# A nanobody against a thioredoxin family protein

The target was a thioredoxin family protein from Actinomycetota: MDVELLYFDQCPHWRLADERLREALTAVGRADQSISYVQVDTAEDAAGSGFAGSPTILVNGRDPFRAPGPTPGGLSCRLFSTPNGLAGSPTVEQLSSVLR

The starting binder was a nanobody (VHH): EVQLVESGGGLVQPGGSLRLSCAASRFELSKFQMYWVRQAPGKGLEWVSEINIFNGETKYPDSVKGRFTISRDNAKNTLYLQMNSLRPEDTAVYYCAALKFSSDGYDDGDGGVYRGQGTLVTVSS

Here is the predicted structure of the unmutated complex.
């Protein structure tokens, strides 16, 4: 399994997402799974990478939270749909369900 | 505490236009990632526009692209949504929203949003 966290450093919810991702990996019995961190600093870094705003989490190269919608590009802070409303990170439960 | 107050909603005919306002107090809205979101009757919150905190770029989902325009006036600390070519499916309570995060970057907690009370837009004959 490949797990990547793509982030734009000035969008700070990637740190919350990192904490939740680590918690989710532990909860699903993958506590020793490594995470590849990819800092996205430019629109060129974002192009072709699957970046959909910070944070972007890729599981085996695919974004499990990508909805049909806006074109890729630009450095932006990502908004997620969660059971509790809109937020800057997926929940631990959402992450757990895509990491099994 | 942060306050966001939406206004400008009302009843409008299909094809009509409205301009919504969101007045911010106790924070500089130019320093936050800002959004307009809406909630139609019986549905969840749907994102309808954003303005990028870092470069001012705007984004829209396909459902409103070309019809809605987000803008801000930093001197008035106010966010706007210009809505043109309105359709009955645009009927919703509209909220402006800001992602919660602090200058420290780590401890803003729940990853939620600040939002106001909303303003009702009804598109009907």
């Amino acid at each position: 399994m490949d797990v990547e966290l793509l982030y734009f450093d000035q969008c700070p919810h990637w740190r919350l997402a990192d904490e939740r991702l680590r918690e989710a990996l532990t909860a699903v019995g993958r506590a020793d799974q490594s995470i590849s961190y990819v800092q996205v600093d430019t629109a060129e870094d974002a192009a072709g990478s699957g970046f959909a705003g910070s944070p972007t989490i890729l599981v085996n190269g695919r974004d499990p939270f990508r909805a049909p919608g806006p074109t890729p590009g630009g450095l932006s802070c990502r908004l997620f749909s969660t059971p509790n409303g809109l937020a800057g990170s997926p929940t631990v439960e959402q992450l757990s369900s895509v990491l099994r | 505490e942060v306050q966001l107050v939406e206004s400008g909603g009302g009843l409008v005919q299909p094809g009509g236009s409205l301009r919504l306002s969101c007045a911010a107090s106790r924070f500089e809205l130019s320093k936050f990632q800002m959004y307009w979101v809406r909630q139609a009757p019986g549905k969840g919150l749907e994102w309808v526009s954003e303005i990028n905190i870092f470069n001012g770029e705007t984004k829209y989902p396909d459902s409103v692209k070309g019809r809605f325009t987000i803008s801000r006036d930093n001197a008035k600390n106010t966010l706007y949504l210009q809505m043109n070519s309105l359709r009955p499916e645009d009927t919703a309570v509209y909220y402006c929203a800001a992602l919660k995060f602090s200058s420290d970057g780590y401890d803003d907690g729940d990853g939620g949003v600040y939002r106001g009370q909303g303003t009702l837009v009804t598109v009907s004959s």

The site centred on a target loop containing Leu75, Ser76, Cys77 and Leu79. Around it lay the target's Phe8 to His13 stretch, its helical residues Arg15, Leu16 and Arg20, and a loop segment around Leu86. The binder met this surface with its three variable loops (CDR1, CDR2 and CDR3) and part of its framework.

All structures and binding outcomes here were computed, not measured. Numbering runs sequentially along each chain rather than by an antibody scheme. Every substitution was made in the binder, starting from the best version so far, called the working design.

## The central loop around Cys77

When Tyr35His in CDR1 and Phe101Ile in CDR3 were introduced, predicted binding improved. His35 kept the tyrosine's packing against target Leu79 but lost its hydrogen bond to the Cys77 backbone. Ile101 rested on target Cys77, whereas the phenylalanine had lain against Pro12 and His13. Binder Gln33 and Glu50 gained hydrogen bonds to the central loop, and binder Tyr106 reached target Leu16, so the smaller side chains may have let their neighbours settle. Both substitutions were kept.

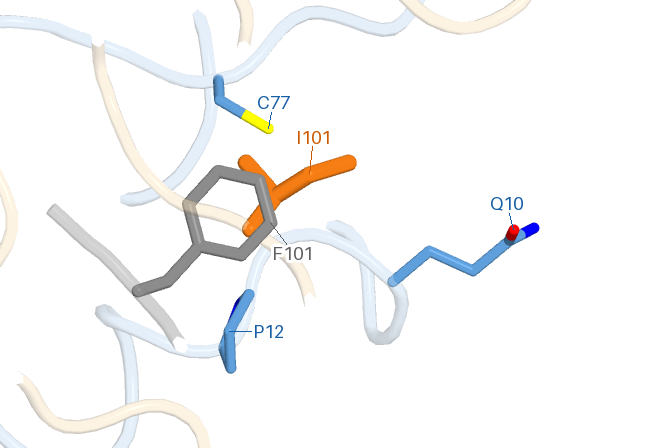
Phe101Ile near target Gln10, Pro12 and Cys77, with the old binder laid onto the new pose (old side chain gray, new one orange, target residues blue). Only one of the repeated predictions is pictured each time, with dashes for its possible hydrogen bonds; the text counts only contacts that most of the models share.

Next came Glu50Asp and Asn52Ser in CDR2 with Ser103Asp in CDR3, and the prediction was stronger binding. Asp50 only grazed target Ser76, to which the glutamate had hydrogen-bonded, while Ser52 preserved the bond to the target's Leu75 backbone. Asp103 brushed target Pro12, where the serine had had no steady partner. Binder His35 gained a hydrogen bond to the target's Cys77 backbone and binder Ile101 reached target Pro12, perhaps because shorter CDR2 side chains allowed a closer fit. This became the working design.

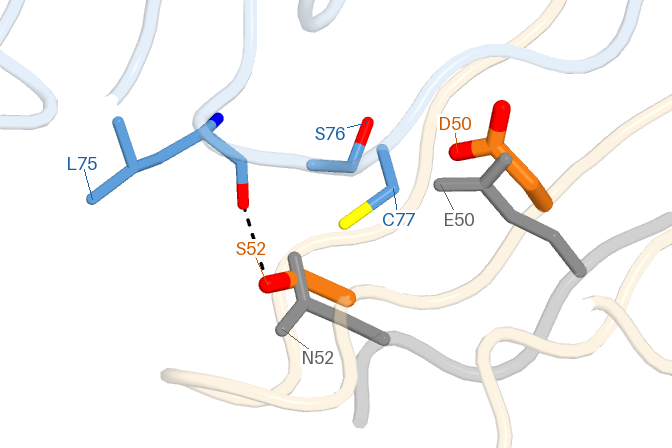
Asn52Ser and Glu50Asp beside target Leu75, Ser76 and Cys77.

## The patch around Phe8

Phe54Trp and Glu57Leu in CDR2, with Leu99Val in CDR3, appeared to compromise modelled binding. Trp54 covered much the same target patch as the phenylalanine (Phe8, Cys11, Ser76 and Cys77) and added a hydrogen bond to Gln10. Leu57 lost the glutamate's faint contacts, Val99 exchanged target His13 for Leu79, and binder Ile101 left target Pro12. A new hydrogen bond was thus no guarantee of progress, and the variant was dropped.

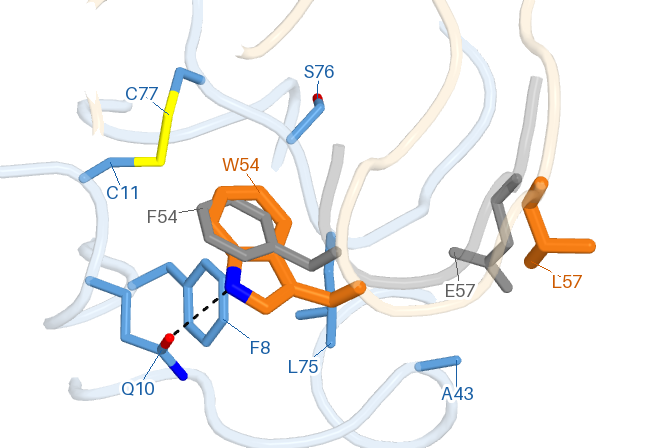
Phe54Trp and Glu57Leu with target Phe8, Gln10, Cys11, Ala43 and Leu75 to Cys77.

When Phe54Ser was introduced with Asp104Ile and Asp108Tyr in CDR3, predicted binding weakened sharply. The complex could not be modelled reliably, so its contacts were unknown. Asp104 had only skimmed the target and Asp108 had had no steady partner. Losing the well-packed ring to a small polar serine was therefore the likeliest cause, though it was not tested alone. Nothing was kept.

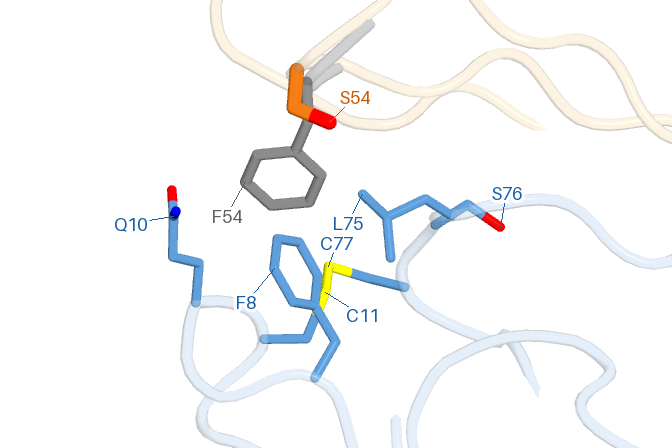
Phe54Ser near target Phe8, Gln10, Cys11 and Cys77, with the variant laid onto the earlier design's pose.

## CDR3 from His13 to Leu86

For Leu99Val with Tyr106Asp, both in CDR3, the prediction was reduced binding. Val99 again stayed on target Cys77 while trading His13 for Leu79. Asp106 gave up the tyrosine's packing against target Arg15 and Leu16. Binder Lys59 also lost a hydrogen bond to target Ser76, and binder Ile101 came off target Pro12. Any of these losses could have contributed, and the pair was set aside.

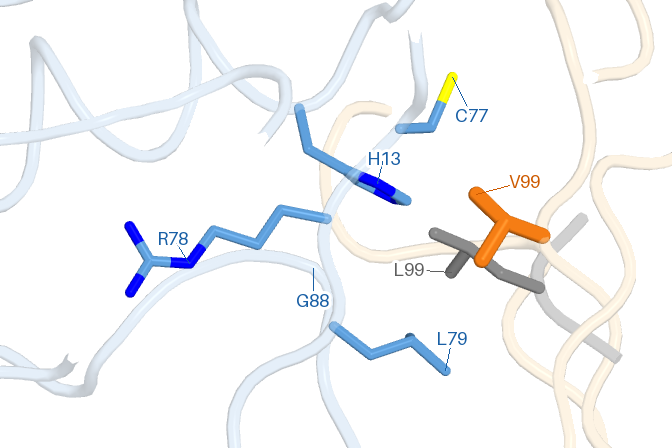
Leu99Val among target His13, Cys77, Arg78, Leu79 and Gly88.

Phe32Asn in CDR1, Ile53Val in CDR2 and Leu99Val together appeared to boost computed binding. Positions 32 and 53 had no lasting target contact before or after. Val99 gave up target His13 and lay against Cys77, Leu79 and this time Pro12, which binder Ile101 released. The compact valine plausibly suited this nonpolar patch, but it had also featured in two poorer variants, so it could not take the credit alone. All three were carried forward.

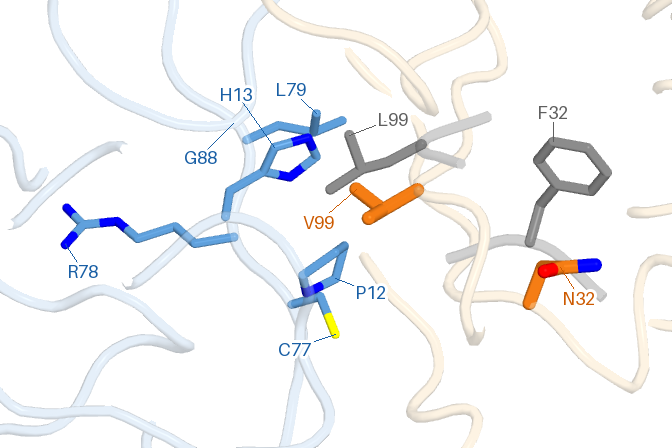
Leu99Val and Phe32Asn with target Pro12, His13, Cys77 and Leu79.

When Leu29Ile in CDR1 and Tyr106Asp were introduced, predicted binding improved. Neither residue at position 29 engaged the target, and Asp106 lost the tyrosine's contact with target Arg15. Binder Gln33 and Lys59 also lost hydrogen bonds to the central loop, so the contacts did not explain the gain. Both were kept, even though Tyr106Asp had fared worse in different company.

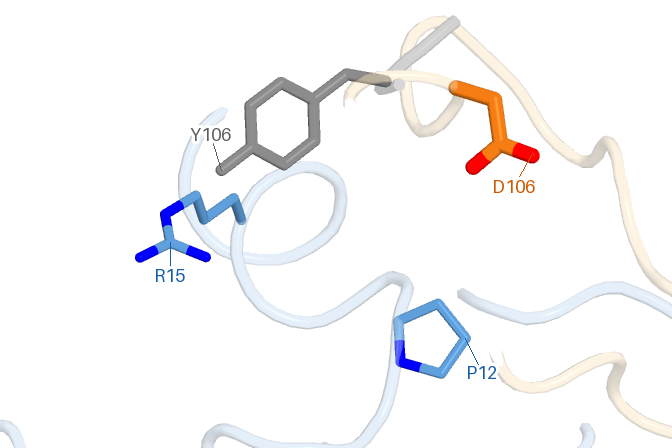
Tyr106Asp with target Pro12 and Arg15.

Asp50Glu was tried with Asp107Gly and Val113Asp in CDR3, and the prediction was much weaker binding. Asp50 by now hydrogen-bonded to target Ser76; Glu50 did likewise and also touched target Pro70. Gly107 lost only glancing contacts with the target helix. Val113 had nestled against target Leu79, Leu86 and Ala87, whereas Asp113 hardly reached the last two. A charge on this greasy surface was probably costly, and the variant was discarded.

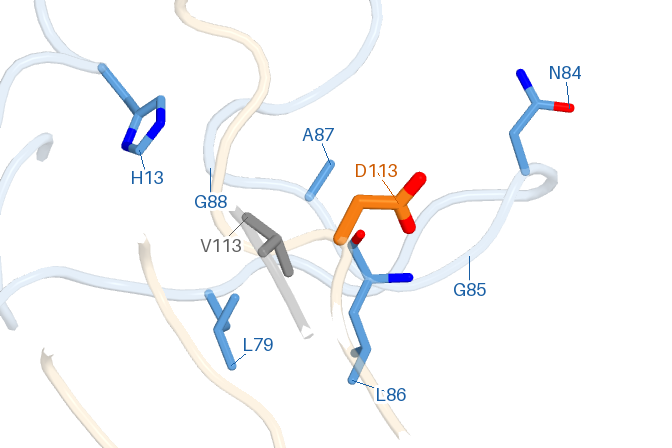
Val113Asp with target His13, Leu79 and Asn84 to Gly88.

## The central loop and its flanks

Gln33Trp in CDR1 with Asn55Met in CDR2 appeared to compromise modelled binding severely. Gln33 had lain against target Ser76 and Cys77, while Asn55 had only brushed target Ala43 and Leu75. No dependable arrangement emerged for the variant. The bulky tryptophan may have crowded the central loop, and neither substitution was retained.

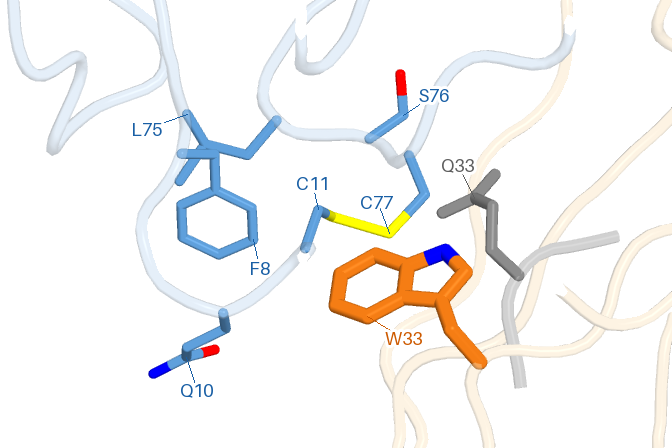
Gln33Trp with target Phe8, Gln10, Cys11 and Leu75 to Cys77.

When Phe54Leu and Ile101Leu were introduced, predicted binding fell steeply. Phe54 had spanned target Phe8, Gln10, Cys11, Leu75 and Cys77, but Leu54 held only Phe8. Leu101 settled on target Cys11 in place of the isoleucine's light contacts nearby. The shrunken footprint suggested that position 54 needed a broad, flat ring as well as hydrophobicity. The working design stood.

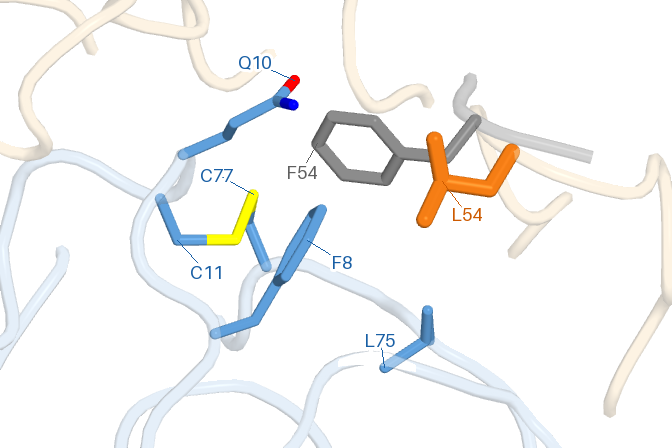
Phe54Leu with target Phe8, Gln10, Cys11, Leu75 and Cys77.

For His35Phe, Ser52Ile and the CDR3 substitution Asp110Ser, the prediction was greatly reduced binding. Phe35 still touched target Leu79 and Ile52 met target Ser76, but these nonpolar side chains could not maintain the hydrogen bonds to the Cys77 and Leu75 backbone. Ser110 lost the aspartate's salt bridge to target Arg20. The binder shifted, and its Phe54 left target Cys11 and Cys77, suggesting that the polar links had helped position it. None was kept.

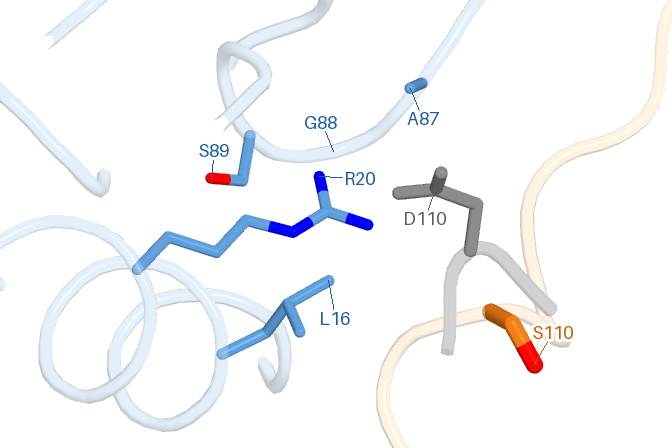
Asp110Ser with target Leu16, Arg20 and Ala87 to Ser89.

Asn32Phe, His35Tyr and Asp50Glu, all returns to starting residues, appeared to weaken computed binding greatly. Position 32 stayed out of contact, while Tyr35 and Glu50 preserved the hydrogen bonds to target Cys77 and Ser76. Yet the binder moved, parting its Lys59 from target Gly73 and its Asp110 from target Arg20. The longer side chains may have kept their bonds at the expense of the wider fit. The variant was dropped.

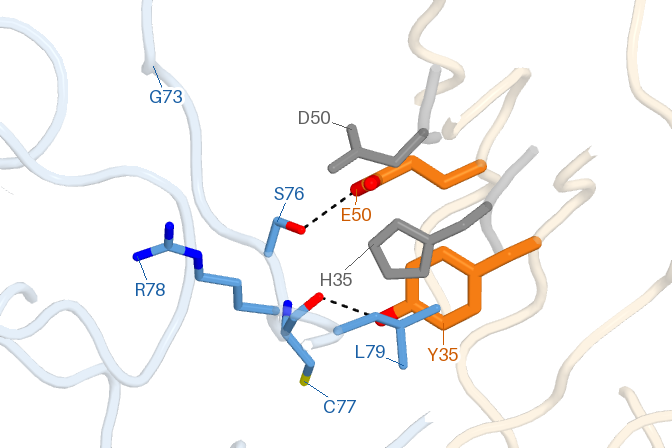
His35Tyr and Asp50Glu beside target Gly73 and Ser76 to Leu79.

When His35Tyr and Asp50Glu were instead combined with Ile101Phe, predicted binding was again far weaker. Tyr35 kept the histidine's contacts, Glu50 scarcely met target Ser76, and Phe101 leaned on target Cys77. As the binder shifted, its Val37 gained target Leu86, but its Val99 left Pro12 and Leu79 and its Lys59 left Gly73. This pointed again to the larger pair at 35 and 50, without separating them. The working design was unchanged.

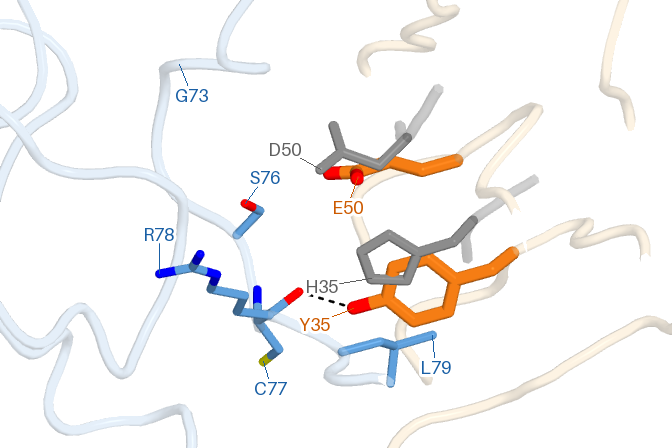
His35Tyr and Asp50Glu with target Gly73, Ser76, Cys77 and Leu79.

## The helix around Arg20

Next were Ala98Val and Asp110Glu in CDR3, and the prediction was a large loss of binding. Val98 lost the alanine's slight touch on target Leu79, and binder Val99 left target Pro12. Glu110 kept the negative charge but not the salt bridge to target Arg20, merely skimming Leu86 to Gly88. Side-chain length seemed to matter as well as charge, though Val98 may have contributed. Both were rejected.

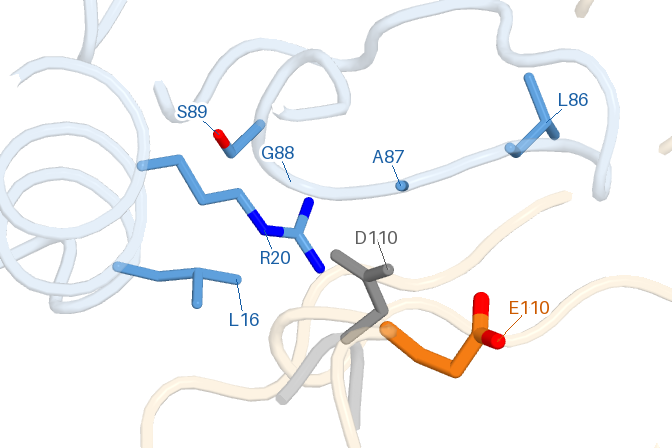
Asp110Glu with target Leu16, Arg20 and Leu86 to Ser89.

Lys59Leu in CDR2, with Ala97Phe and Asp110Trp in CDR3, appeared to compromise modelled binding heavily. Leu59 left target Gly73, Phe97 firmed up the alanine's faint contacts with target Leu79 and Leu86, and Trp110 traded the salt bridge for packing against target Leu16. Binder Val37, Trp47 and Ile101 gained contacts, while binder Val99, Val113 and Arg115 lost some. The added hydrophobic bulk apparently did not repay what it displaced, and none of it was kept.

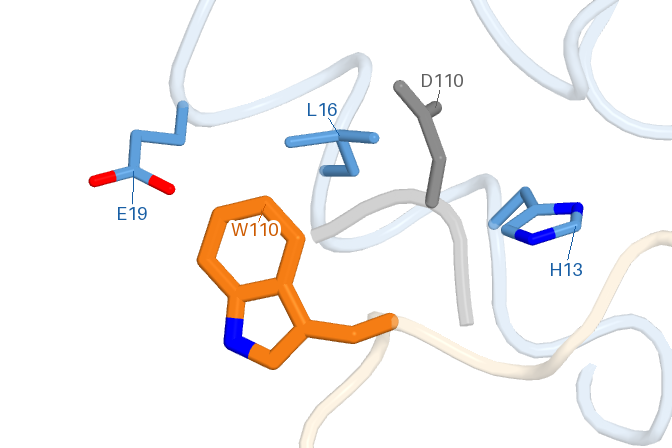
Asp110Trp near target His13, Leu16 and Glu19, with the old binder laid onto the new pose.

## The core around Ser76 and Leu79

When Asp50Ala and Val99Trp were introduced, predicted binding dropped sharply. The binder could not be placed with confidence. Alanine could not supply the aspartate's hydrogen bond to target Ser76, and tryptophan was probably too large for the valine's place among target Pro12, Cys77 and Leu79. The pair was discarded.

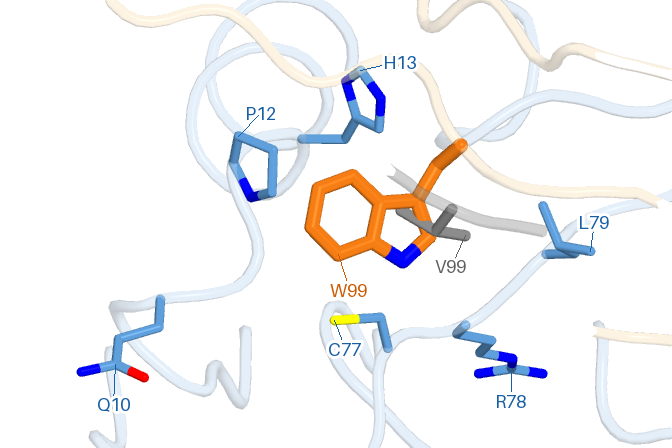
Val99Trp with target Pro12, His13, Cys77 and Leu79.

For Asp50His, Phe54Tyr and Ala98Trp, the prediction was far poorer binding. No trustworthy complex was obtained. All three enlarged a side chain near the target, at Ser76, the Phe8 patch and Leu79 respectively, so crowding was plausible but could not be traced to one position. The working design was retained.

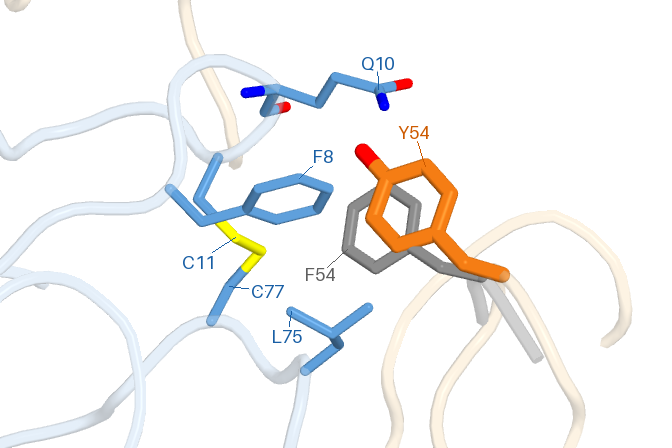
Phe54Tyr near target Phe8, Gln10, Cys11 and Cys77, with the variant laid onto the earlier design's pose.

## The interface as a whole

The best design overall was the seventh variant: EVQLVESGGGLVQPGGSLRLSCAASRFEISKNQMHWVRQAPGKGLEWVSDISVFNGETKYPDSVKGRFTISRDNAKNTLYLQMNSLRPEDTAVYYCAAVKISDDGDDDGDGGVYRGQGTLVTVSS

It carried Leu29Ile, Phe32Asn, Tyr35His, Glu50Asp, Asn52Ser, Ile53Val, Leu99Val, Phe101Ile, Ser103Asp and Tyr106Asp. Its predicted binding was far better than the starting binder's, and its interface was modelled with confidence.

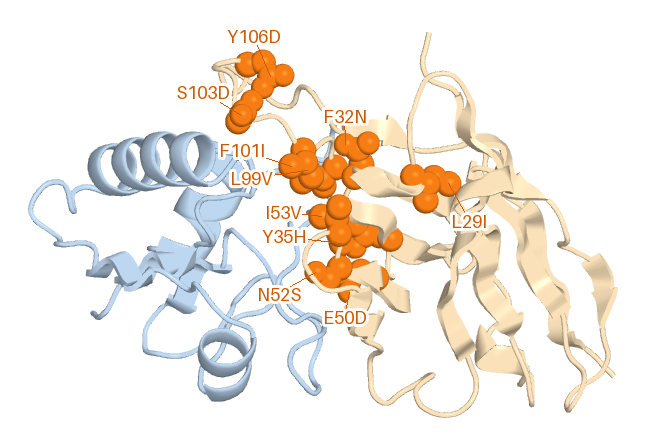
The final complex, with the target pale blue, the binder pale orange and side chains that differ from the start as orange spheres.

Because substitutions always came in groups, the preferences at single positions remained inferences. Along the target's central loop, the predictions favored compact polar binder residues: His35 for the Cys77 backbone, Asp50 for Ser76 and Ser52 for the Leu75 backbone. Around these they favored closely fitted nonpolar ones, with Phe54 on the target's Phe8 patch, Val99 among target Pro12, Cys77 and Leu79, and Val113 joining framework Leu45 at target Leu86. At the target helix, they favored binder Asp110 paired with Arg20.

The predictions went against variants that added bulk at binder positions 33, 35, 50 or 97 to 99, replaced Phe54 or Asp110, or put a charge at 113. Overall, they favored short hydrogen-bonding side chains at the centre, surrounded by hydrophobic ones just large enough to fit.